The target is a transferase from the bacterial order Bacillales. The site spans several strands and loops, where a largely hydrophobic surface is bordered by polar and charged residues.

Target sequence: MIYNFEGQKPDVHESVYLAPNTYIIGNVKLEADVSIWFNSVLRGDNDSIKIGTGTNVQEGTMIHVDEGYPVTIGQNVTIGHNCVIHGCTIEDGALIGMGAIILNGAQIKAGAVIAAGAVVGENKVIEGNMLAAGVPARTLKPVQEELQERILGGAEFYRKNALKFRRAGIL

Starting nanobody: QVQLQESGGGLVQAGGSLRLSCVASGRPISLLVMVWFRQAPGKERKFVAAIQNEDTVYAESVKGRFTISRDNAKNTVHLQMNSLKPEDTAVYYCHSVDLEVEQAYWGKGTQVTVSS

Computed backbone of the complex, before any changes:
Amino acid sequence: MIYNFEGQKPDVHESVYLAPNTYIIGNVKLEADVSIWFNSVLRGDNDSIKIGTGTNVQEGTMIHVDEGYPVTIGQNVTIGHNCVIHGCTIEDGALIGMGAIILNGAQIKAGAVIAAGAVVGENKVIEGNMLAAGVPARTLKPVQEELQERILGGAEFYRKNALKFRRAGIL
Amino acid sequence: QVQLQESGGGLVQAGGSLRLSCVASGRPISLLVMVWFRQAPGKERKFVAAIQNEDTVYAESVKGRFTISRDNAKNTVHLQMNSLKPEDTAVYYCHSVDLEVEQAYWGKGTQVTVSS
């Protein structure tokens, strides 16, 4: 479901996969090969949401903004299921683990990994290629090369899986 | 499967206090990330506070006024809300994340109304 809101119309690239029961509202831009999976909500009513090429947003994730706190998500980012993504920046190749909560003004730098269930506090910066975990999230260690490769493979898997679901007519 | 039941909401004057409770069943809360969200009329659910083991984090808007705590013996998490403001008026939802089974759960909510 794509909805205009107060003169703001979602800009959805033709290659984007939107699974059933998804809601894309207002000032939202989805670049090429983005996939939005079942039961996810992207609400760009108070500011903008922009999602870069090849990013997957998995089932049940909520993305919202406050005035002055847009959401910008880079390329080939993986956003795990049941996340709360609010008013933050997530750079290229990052992985957001299932159930993570990312709050206003937080910055997840390129290639960073946010562990499942972590809470990244307001205005917190997680440095690139670092693993962060916990409540509140703390940087633990650099992301190992093997994990980096699995993250890239996972994003590619979701891109290919979106094509399969679209060909199957699951719209 | 975790079930969450909130209680303790009600009507209170500005400056007053309330204590919310969330009773979990199905899993010990010691194995869960426990979270409070709130939803003001016509708005989305917003983060309030979270607890995992002894560690806590708060939204800036409630820091210093609200305290999240847990009672493992009663499988209950609490939100002590002091110095309440009309802006705190919302339905308060208990939320949990179970990392072992990769599932998240929501309670039905409890209404808090703060009058001026």
């Amino acid at each position: 479901m794509i909805y205009n809101f107060e003169g703001q119309k979602p800009d959805v690239h033709e290659s984007v996969y939107l699974a059933p029961n998804t809601y894309i509202i207002g000032n939202v831009k989805l670049e090429a090969d983005v996939s939005i999976w079942f039961n996810s909500v992207l609400r760009g009513d108070n500011d903008s949401i922009k999602i870069g090429t090849g990013t997957n947003v998995q089932e049940g994730t909520m993305i919202h903004v406050d005035e002055g706190y847009p959401v910008t998500i880079g390329q080939n980012v993986t956003i795990g299921h049941n996340c709360v993504i609010h008013g933050c920046t997530i750079e290229d190749g990052a992985l957001i683990g299932m159930g993570a909560i990312i709050l206003n003004g937080a910055q997840i730098k390129a290639g960073a990994v946010i562990a499942a269930g972590a809470v990244v506090g307001e205005n917190k910066v997680i440095e690139g290629n670092m693993l962060a975990a916990g409540v509140p999230a703390r940087t633990l260690k650099p992301v190992q090369e093997e994990l980096q490769e699995r993250i890239l493979g996972g994003a590619e898997f979701y891109r290919k899986n979106a094509l399969k679901f679209r060909r199957a007519g699951i719209l | 499967q975790v079930q969450l039941q909130e209680s303790g909401g009600g009507l209170v004057q500005a400056g007053g206090s309330l204590r919310l409770s969330c009773v979990a069943s199905g899993r010990p809360i010691s194995l869960l990330v426990m979270v409070w969200f709130r939803q003001a009329p016509g708005k989305e659910r917003k983060f309030v506070a979270a607890i995992q083991n002894e560690d806590t984090v708060y939204a800036e808007s409630v820091k210093g006024r609200f305290t999240i705590s847990r009672d493992n013996a009663k499988n209950t998490v609490h939100l002590q809300m002091n110095s309440l403001k009309p802006e705190d008026t919302a339905v308060y939802y208990c939320h949990s994340v179970d990392l072992e089974v990769e599932q998240a759960y929501w309670g039905k909510g409890t209404q808090v109304t703060v009058s001026s």

All structures and effects on binding described here are computed, not measured, and may be mistaken. Numbering is sequential along each chain and follows no antibody scheme.

In the starting model, the nanobody's V35, F37 and F47 cover a patch formed by target V84, I101, L103 and V119. CDR2 lies by target V135 and P136, while CDR3 meets target H81, N82, M98 and A116. The binder's framework adds polar contacts through E44, K46 and E60. Each trial is made from, and compared with, the working design, meaning the highest-ranked sequence so far.

## Trial 1: D55E/A104F

With D55E/A104F, the nanobody ranks far lower than the start, and both mutations are dropped. Binder D55 in CDR2 only grazes target V135 and R138, while A104 in CDR3 rests against target N82. The variant has no reliable placement. A phenyl ring may be too large beside N82, but its effect cannot be separated from that of the longer acid.

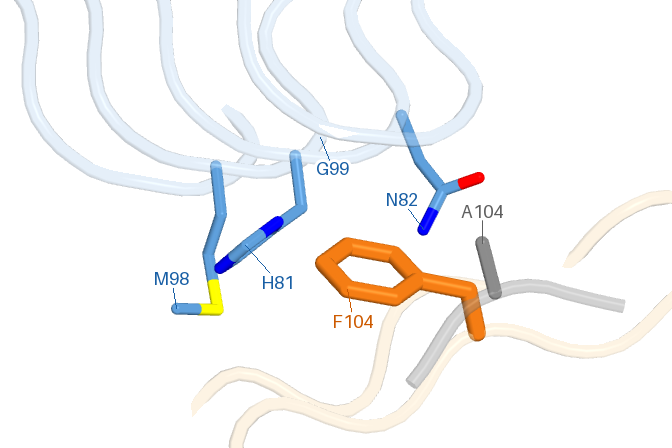
A104F near target H81, N82, M98 and G99, with the old side chain in gray, the new one in orange and target residues in blue. Here and below, any dashes link polar atoms that lie close in one sampled model; some don't hold up in repeat predictions, and the text doesn't count them.

## Trial 2: V57L/Q103K

V57L/Q103K outperforms the start in silico and becomes the working design. In CDR2, V57 contacts target V119, V135 and P136; leucine keeps V119 and P136 but gives up V135. In CDR3, Q103 brushes target M98, and lysine brushes N82 as well. The longer leucine may fit the hydrophobic surface better, though either mutation could account for the gain.

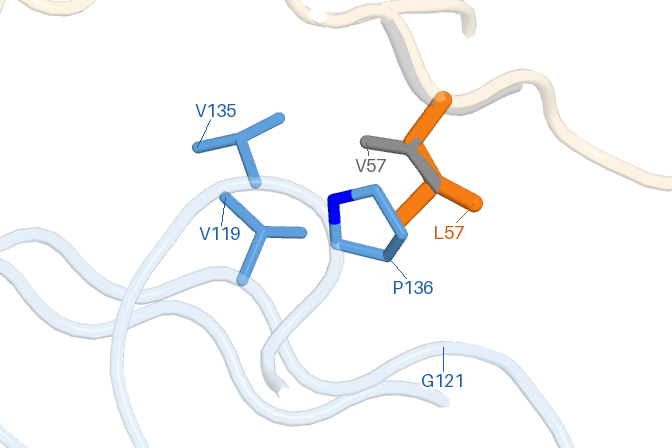
V57L with target V119, G121, V135 and P136.

## Trial 3: D55S

The modelled interaction gets weaker with D55S, so aspartate stays. Both side chains make only glancing contact with target V135, which leaves the result unexplained. Losing a negative charge in the neighborhood of target R138 is one possible cause.

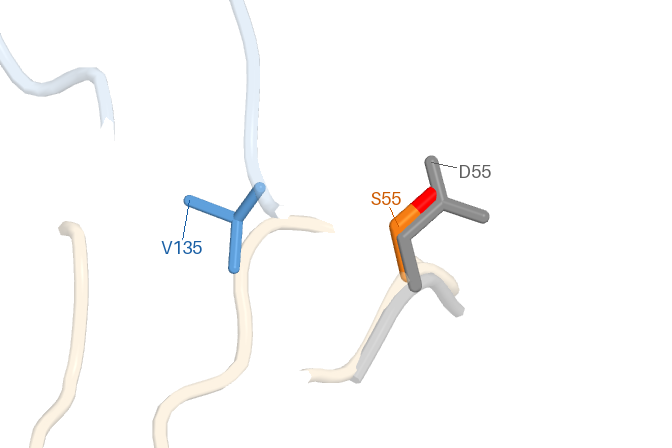
D55S beside target V135.

## Trial 4: T56G

T56G brings a large predicted loss and is discarded. This CDR2 threonine hardly reaches target V135 and P136, yet the glycine variant cannot be placed with confidence. Glycine frees the backbone, so it may loosen the segment that presents binder L57.

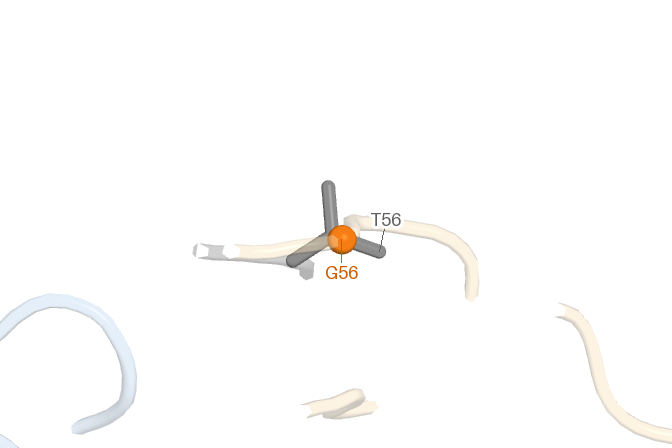
T56G, with the variant laid onto the earlier design's pose.

## Trial 5: L57A

L57A underperforms in silico, and leucine is retained. Leucine lies against target V119 and P136, whereas alanine meets V135 and P136. A methyl group is probably too short to bury the nonpolar surface toward V119.

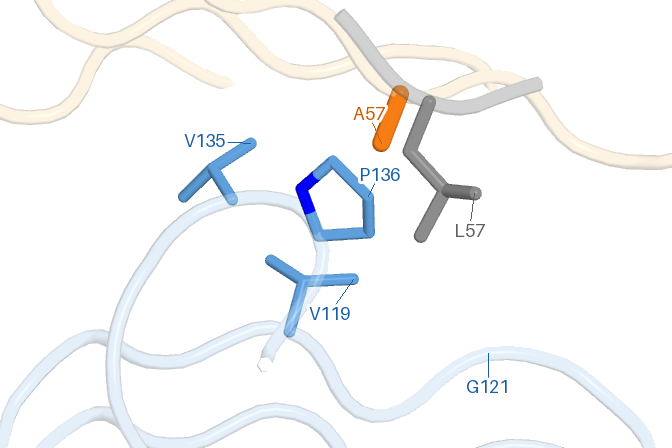
L57A among target V119, G121, V135 and P136.

## Trial 6: A59Y

A59Y ranks far below the working design and is not kept. The alanine, in CDR2, just skims target E122, and no dependable binding mode emerges with tyrosine. The ring might crowd the spot where neighboring binder E60 makes a backbone hydrogen bond with E122.

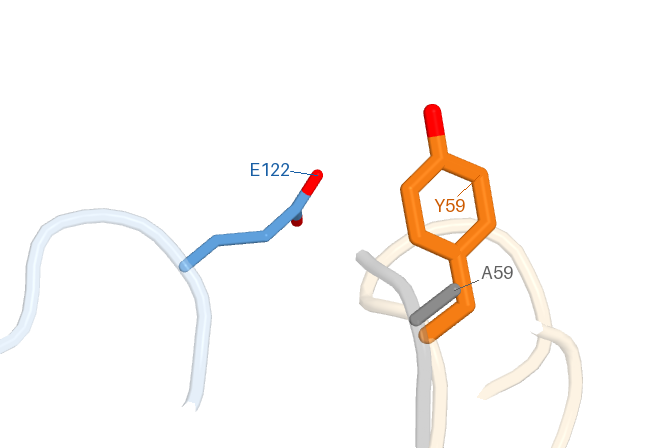
A59Y next to target E122.

## Trial 7: A50G

After A50G the modelled interaction is much weaker, so alanine remains. This CDR2 residue has only marginal contact with target V119 and V135, and the variant's position is uncertain. The contacts explain little here; the methyl group may help the nanobody hold its own shape.

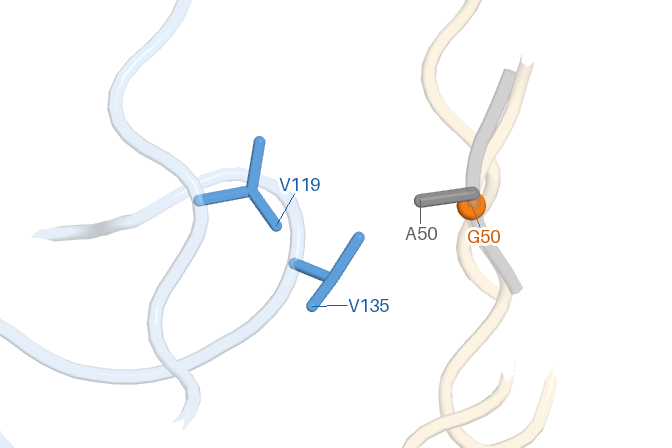
A50G with target V119 and V135.

## Trial 8: L57Y

L57Y underperforms by a wide margin in silico and is set aside. Leucine's fit against target V119 and P136 gives way to a complex with no trustworthy arrangement. A rigid ring with a polar tip plausibly suits this surface less well than a branched aliphatic chain.

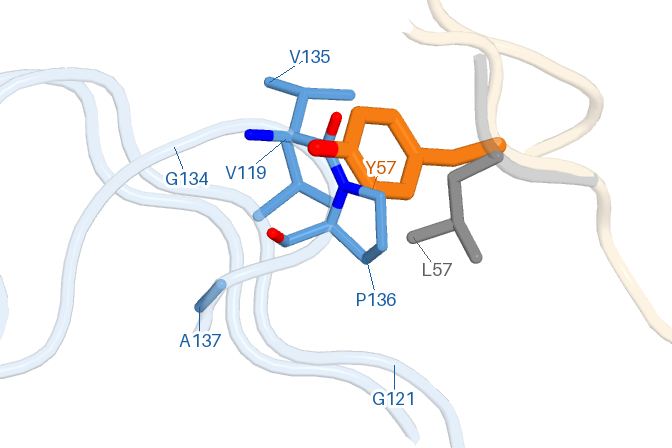
L57Y laid onto the earlier design's pose, near target V119, G121, V135 and P136.

## Trial 9: L99V/A104R

The pair L99V/A104R gives a large predicted loss, and neither mutation is carried forward. In the working design, CDR3 residues L99 and A104 contact target A116 and N82 respectively; the variant's contacts are unresolved. Valine shortens the first side chain, while arginine adds length and charge at the second. Either could be responsible.

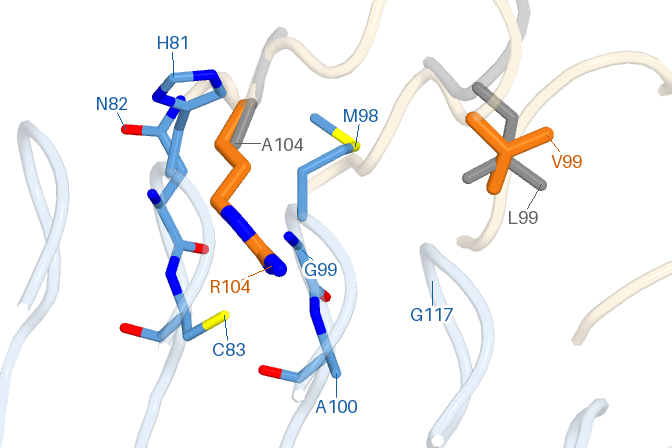
L99V/A104R laid onto the earlier design's pose, with target residues including H81, N82, M98 and G117.

## Trial 10: L99M/E102L

L99M/E102L ranks far lower, leaving the working design unchanged. Beforehand, binder L99 sits against target A116 and binder E102 against target M98; afterward, the nanobody has no well-defined placement. Leucine might seem a natural partner for M98, but it removes a charge from the CDR3 loop, and methionine adds flexibility at position 99. The trial does not separate these effects.

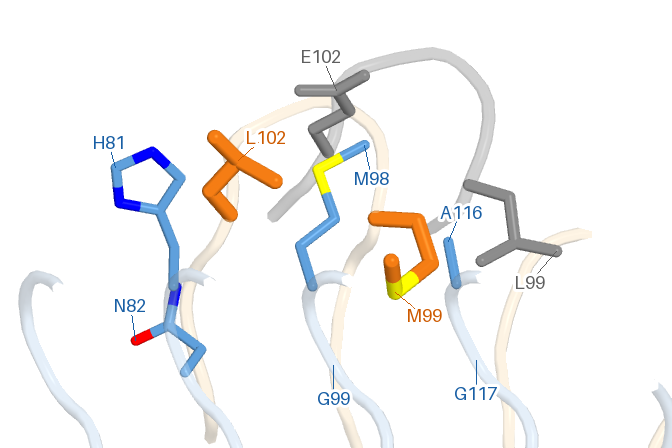
L99M/E102L with target H81, N82, M98, G99, A116 and G117.

## Trial 11: A104P

The modelled interaction weakens sharply with A104P, which is dropped. Alanine contacts target N82, but the proline complex is too uncertain to read. Proline restricts the backbone and removes its amide hydrogen, which could distort the end of CDR3.

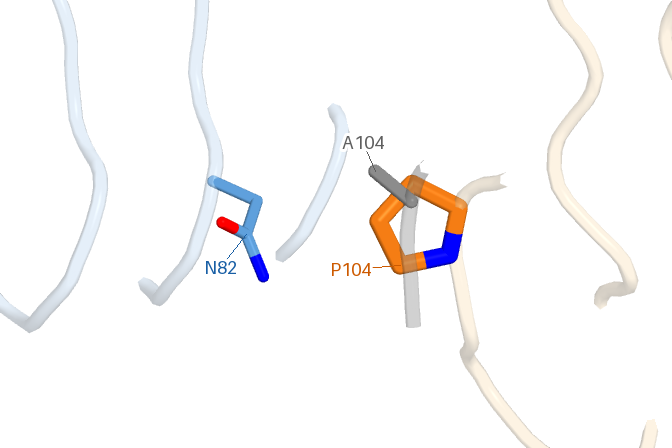
A104P beside target N82.

## Trial 12: A104V

A104V yields a predicted gain and joins L57 and K103 in the working design. Like alanine, valine rests against target N82. Its extra methyl groups probably fill the space more snugly, and its branching may favor an extended backbone.

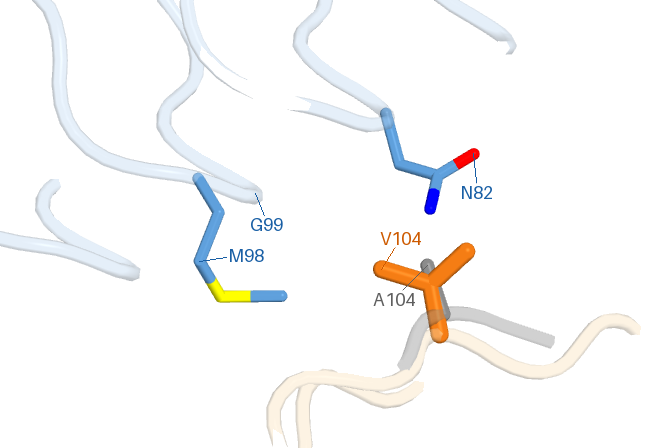
A104V with target N82, M98 and G99.

## Trial 13: L99T

L99T ranks higher and is carried forward. Threonine keeps leucine's contact with target A116. Elsewhere, binder framework residue W106 regains a contact with target M62 that is present at the start but missing just before this mutation. A smaller, more polar residue may let CDR3 settle differently, so the benefit could be partly indirect.

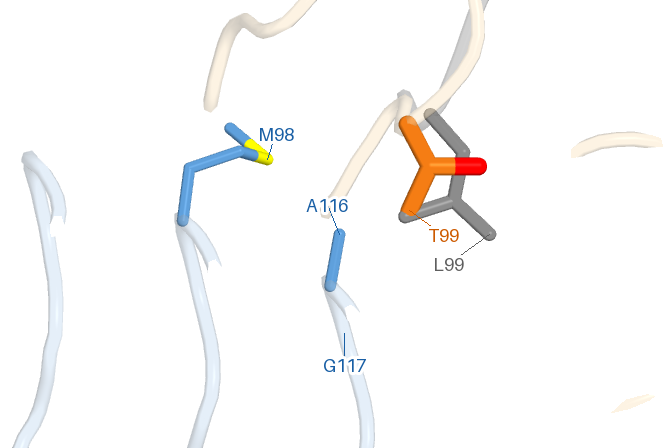
L99T with target M98, A116 and G117.

## Trial 14: V104N

A large predicted loss follows V104N, and valine stays. Valine lies against target N82; asparagine could in principle hydrogen-bond there, yet no credible complex results. The position seems to prefer compact nonpolar packing, perhaps because a buried amide is costly without well-aligned partners.

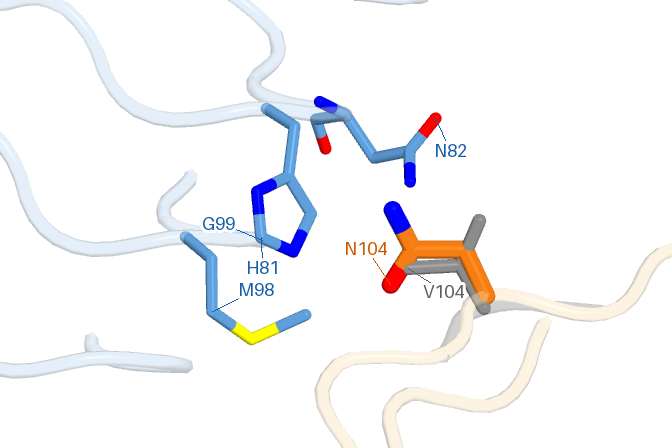
V104N laid onto the earlier design's pose, near target H81, N82, M98 and G99.

## Trial 15: L57W

L57W falls far below the working design in silico and is discarded. Leucine contacts target V119 and P136, whereas the tryptophan variant cannot be reliably positioned. Together with the tyrosine and alanine results, this suggests a size window in which aromatic rings are too bulky and a methyl group too small.

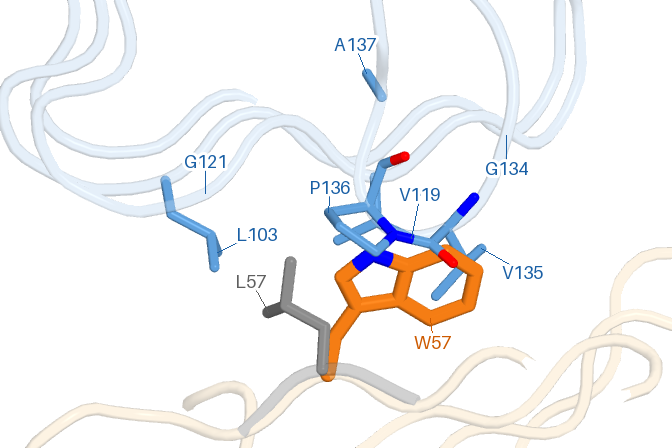
L57W laid onto the earlier design's pose, with target residues including L103, V119, V135 and P136.

## Trial 16: T56I

T56I ranks about level with the working design, which keeps threonine. Either residue only brushes target V135 and P136. Both branch at the beta carbon, so, given the loss with glycine, support for the backbone appears to matter more than the hydroxyl.

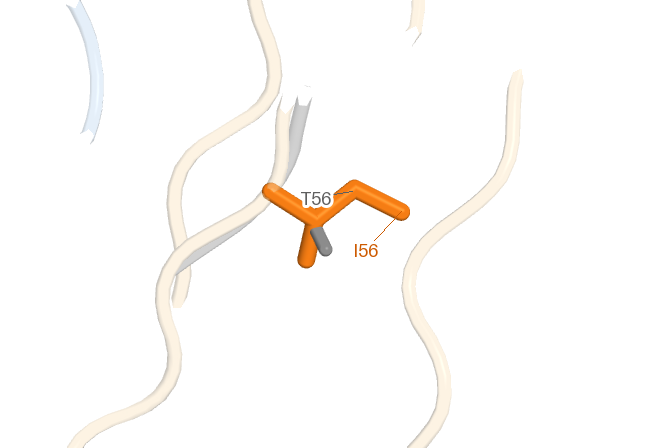
T56I, with no target residue close enough to be drawn.

## Trial 17: Q52T

Q52T makes the modelled interaction much weaker, and glutamine is retained. Both residues contact target V135 from CDR2, so the visible differences lie elsewhere. Binder D55 gains a salt bridge to target R138, while binder E60 loses its backbone hydrogen bond with target E122. The shorter side chain may shift CDR2 at a cost that the new salt bridge does not repay.

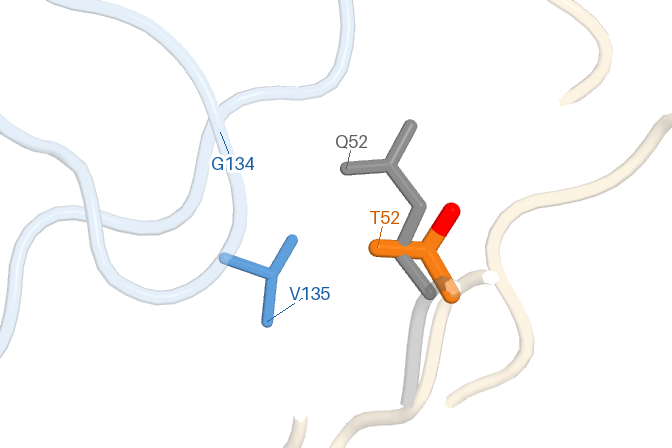
Q52T with target G134 and V135.

## Trial 18: K103Y

K103Y underperforms heavily in silico, so lysine remains. Lysine scarcely meets target M98, and the tyrosine variant has no convincing placement. So light a contact does not explain the loss, although a ring here could alter the shape of CDR3.

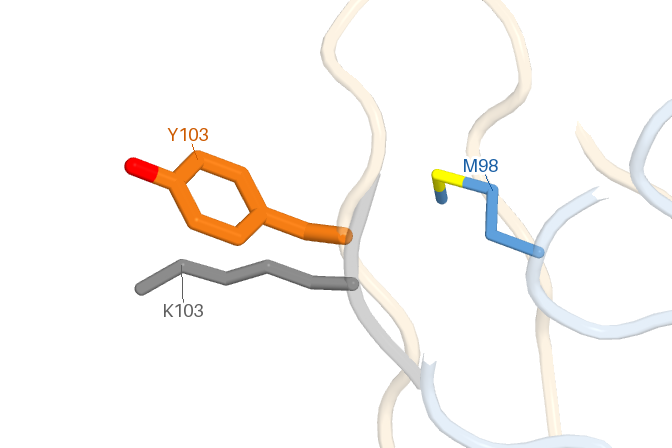
K103Y beside target M98.

## The resulting design

The best design overall comes from trial 13 and carries V57L/L99T/Q103K/A104V. It ranks far higher than the start, and its interface is predicted with confidence.

Final sequence: QVQLQESGGGLVQAGGSLRLSCVASGRPISLLVMVWFRQAPGKERKFVAAIQNEDTLYAESVKGRFTISRDNAKNTVHLQMNSLKPEDTAVYYCHSVDTEVEKVYWGKGTQVTVSS

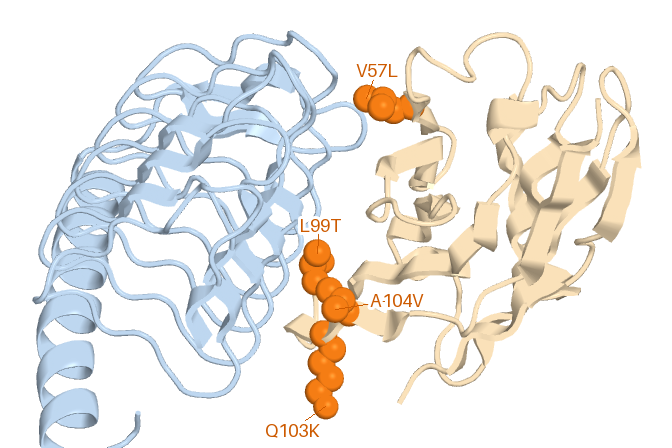
The whole final complex, with the target in pale blue, the binder in pale orange and the side chains that differ from the start as orange spheres.

## What the target wants from a binder

The favored model has a hydrophobic center with polar contacts around it. Binder V35, F37 and F47 cover the target's V84, I101, L103 and V119 patch, V97 meets target M98 and G99, and W106 meets target M62. Binder E44 hydrogen-bonds to target H64 and H86, though it sits near the like charge of target D66, which forms a salt bridge with binder K46. Binder E60 and E102 make backbone hydrogen bonds with target E122 and H81 respectively. None of these binder positions is tested alone, so their roles are read from the structure.

In the binder's loops, the predictions favor modest side chains: a medium aliphatic residue such as leucine at 57 against target V119 and P136, threonine at 99 against target A116, and valine at 104 against target N82. They also favor keeping binder Q52 against target V135, along with the lightly contacting A50, D55, A59 and K103 and a beta-branched residue at 56.

They argue against aromatic rings at binder positions 57, 59 and 103, glycine at 50 or 56, proline or asparagine at 104, and shortening 52 to threonine or 57 to alanine. Large residues at 104 are also suspect, though they are tried only alongside other mutations.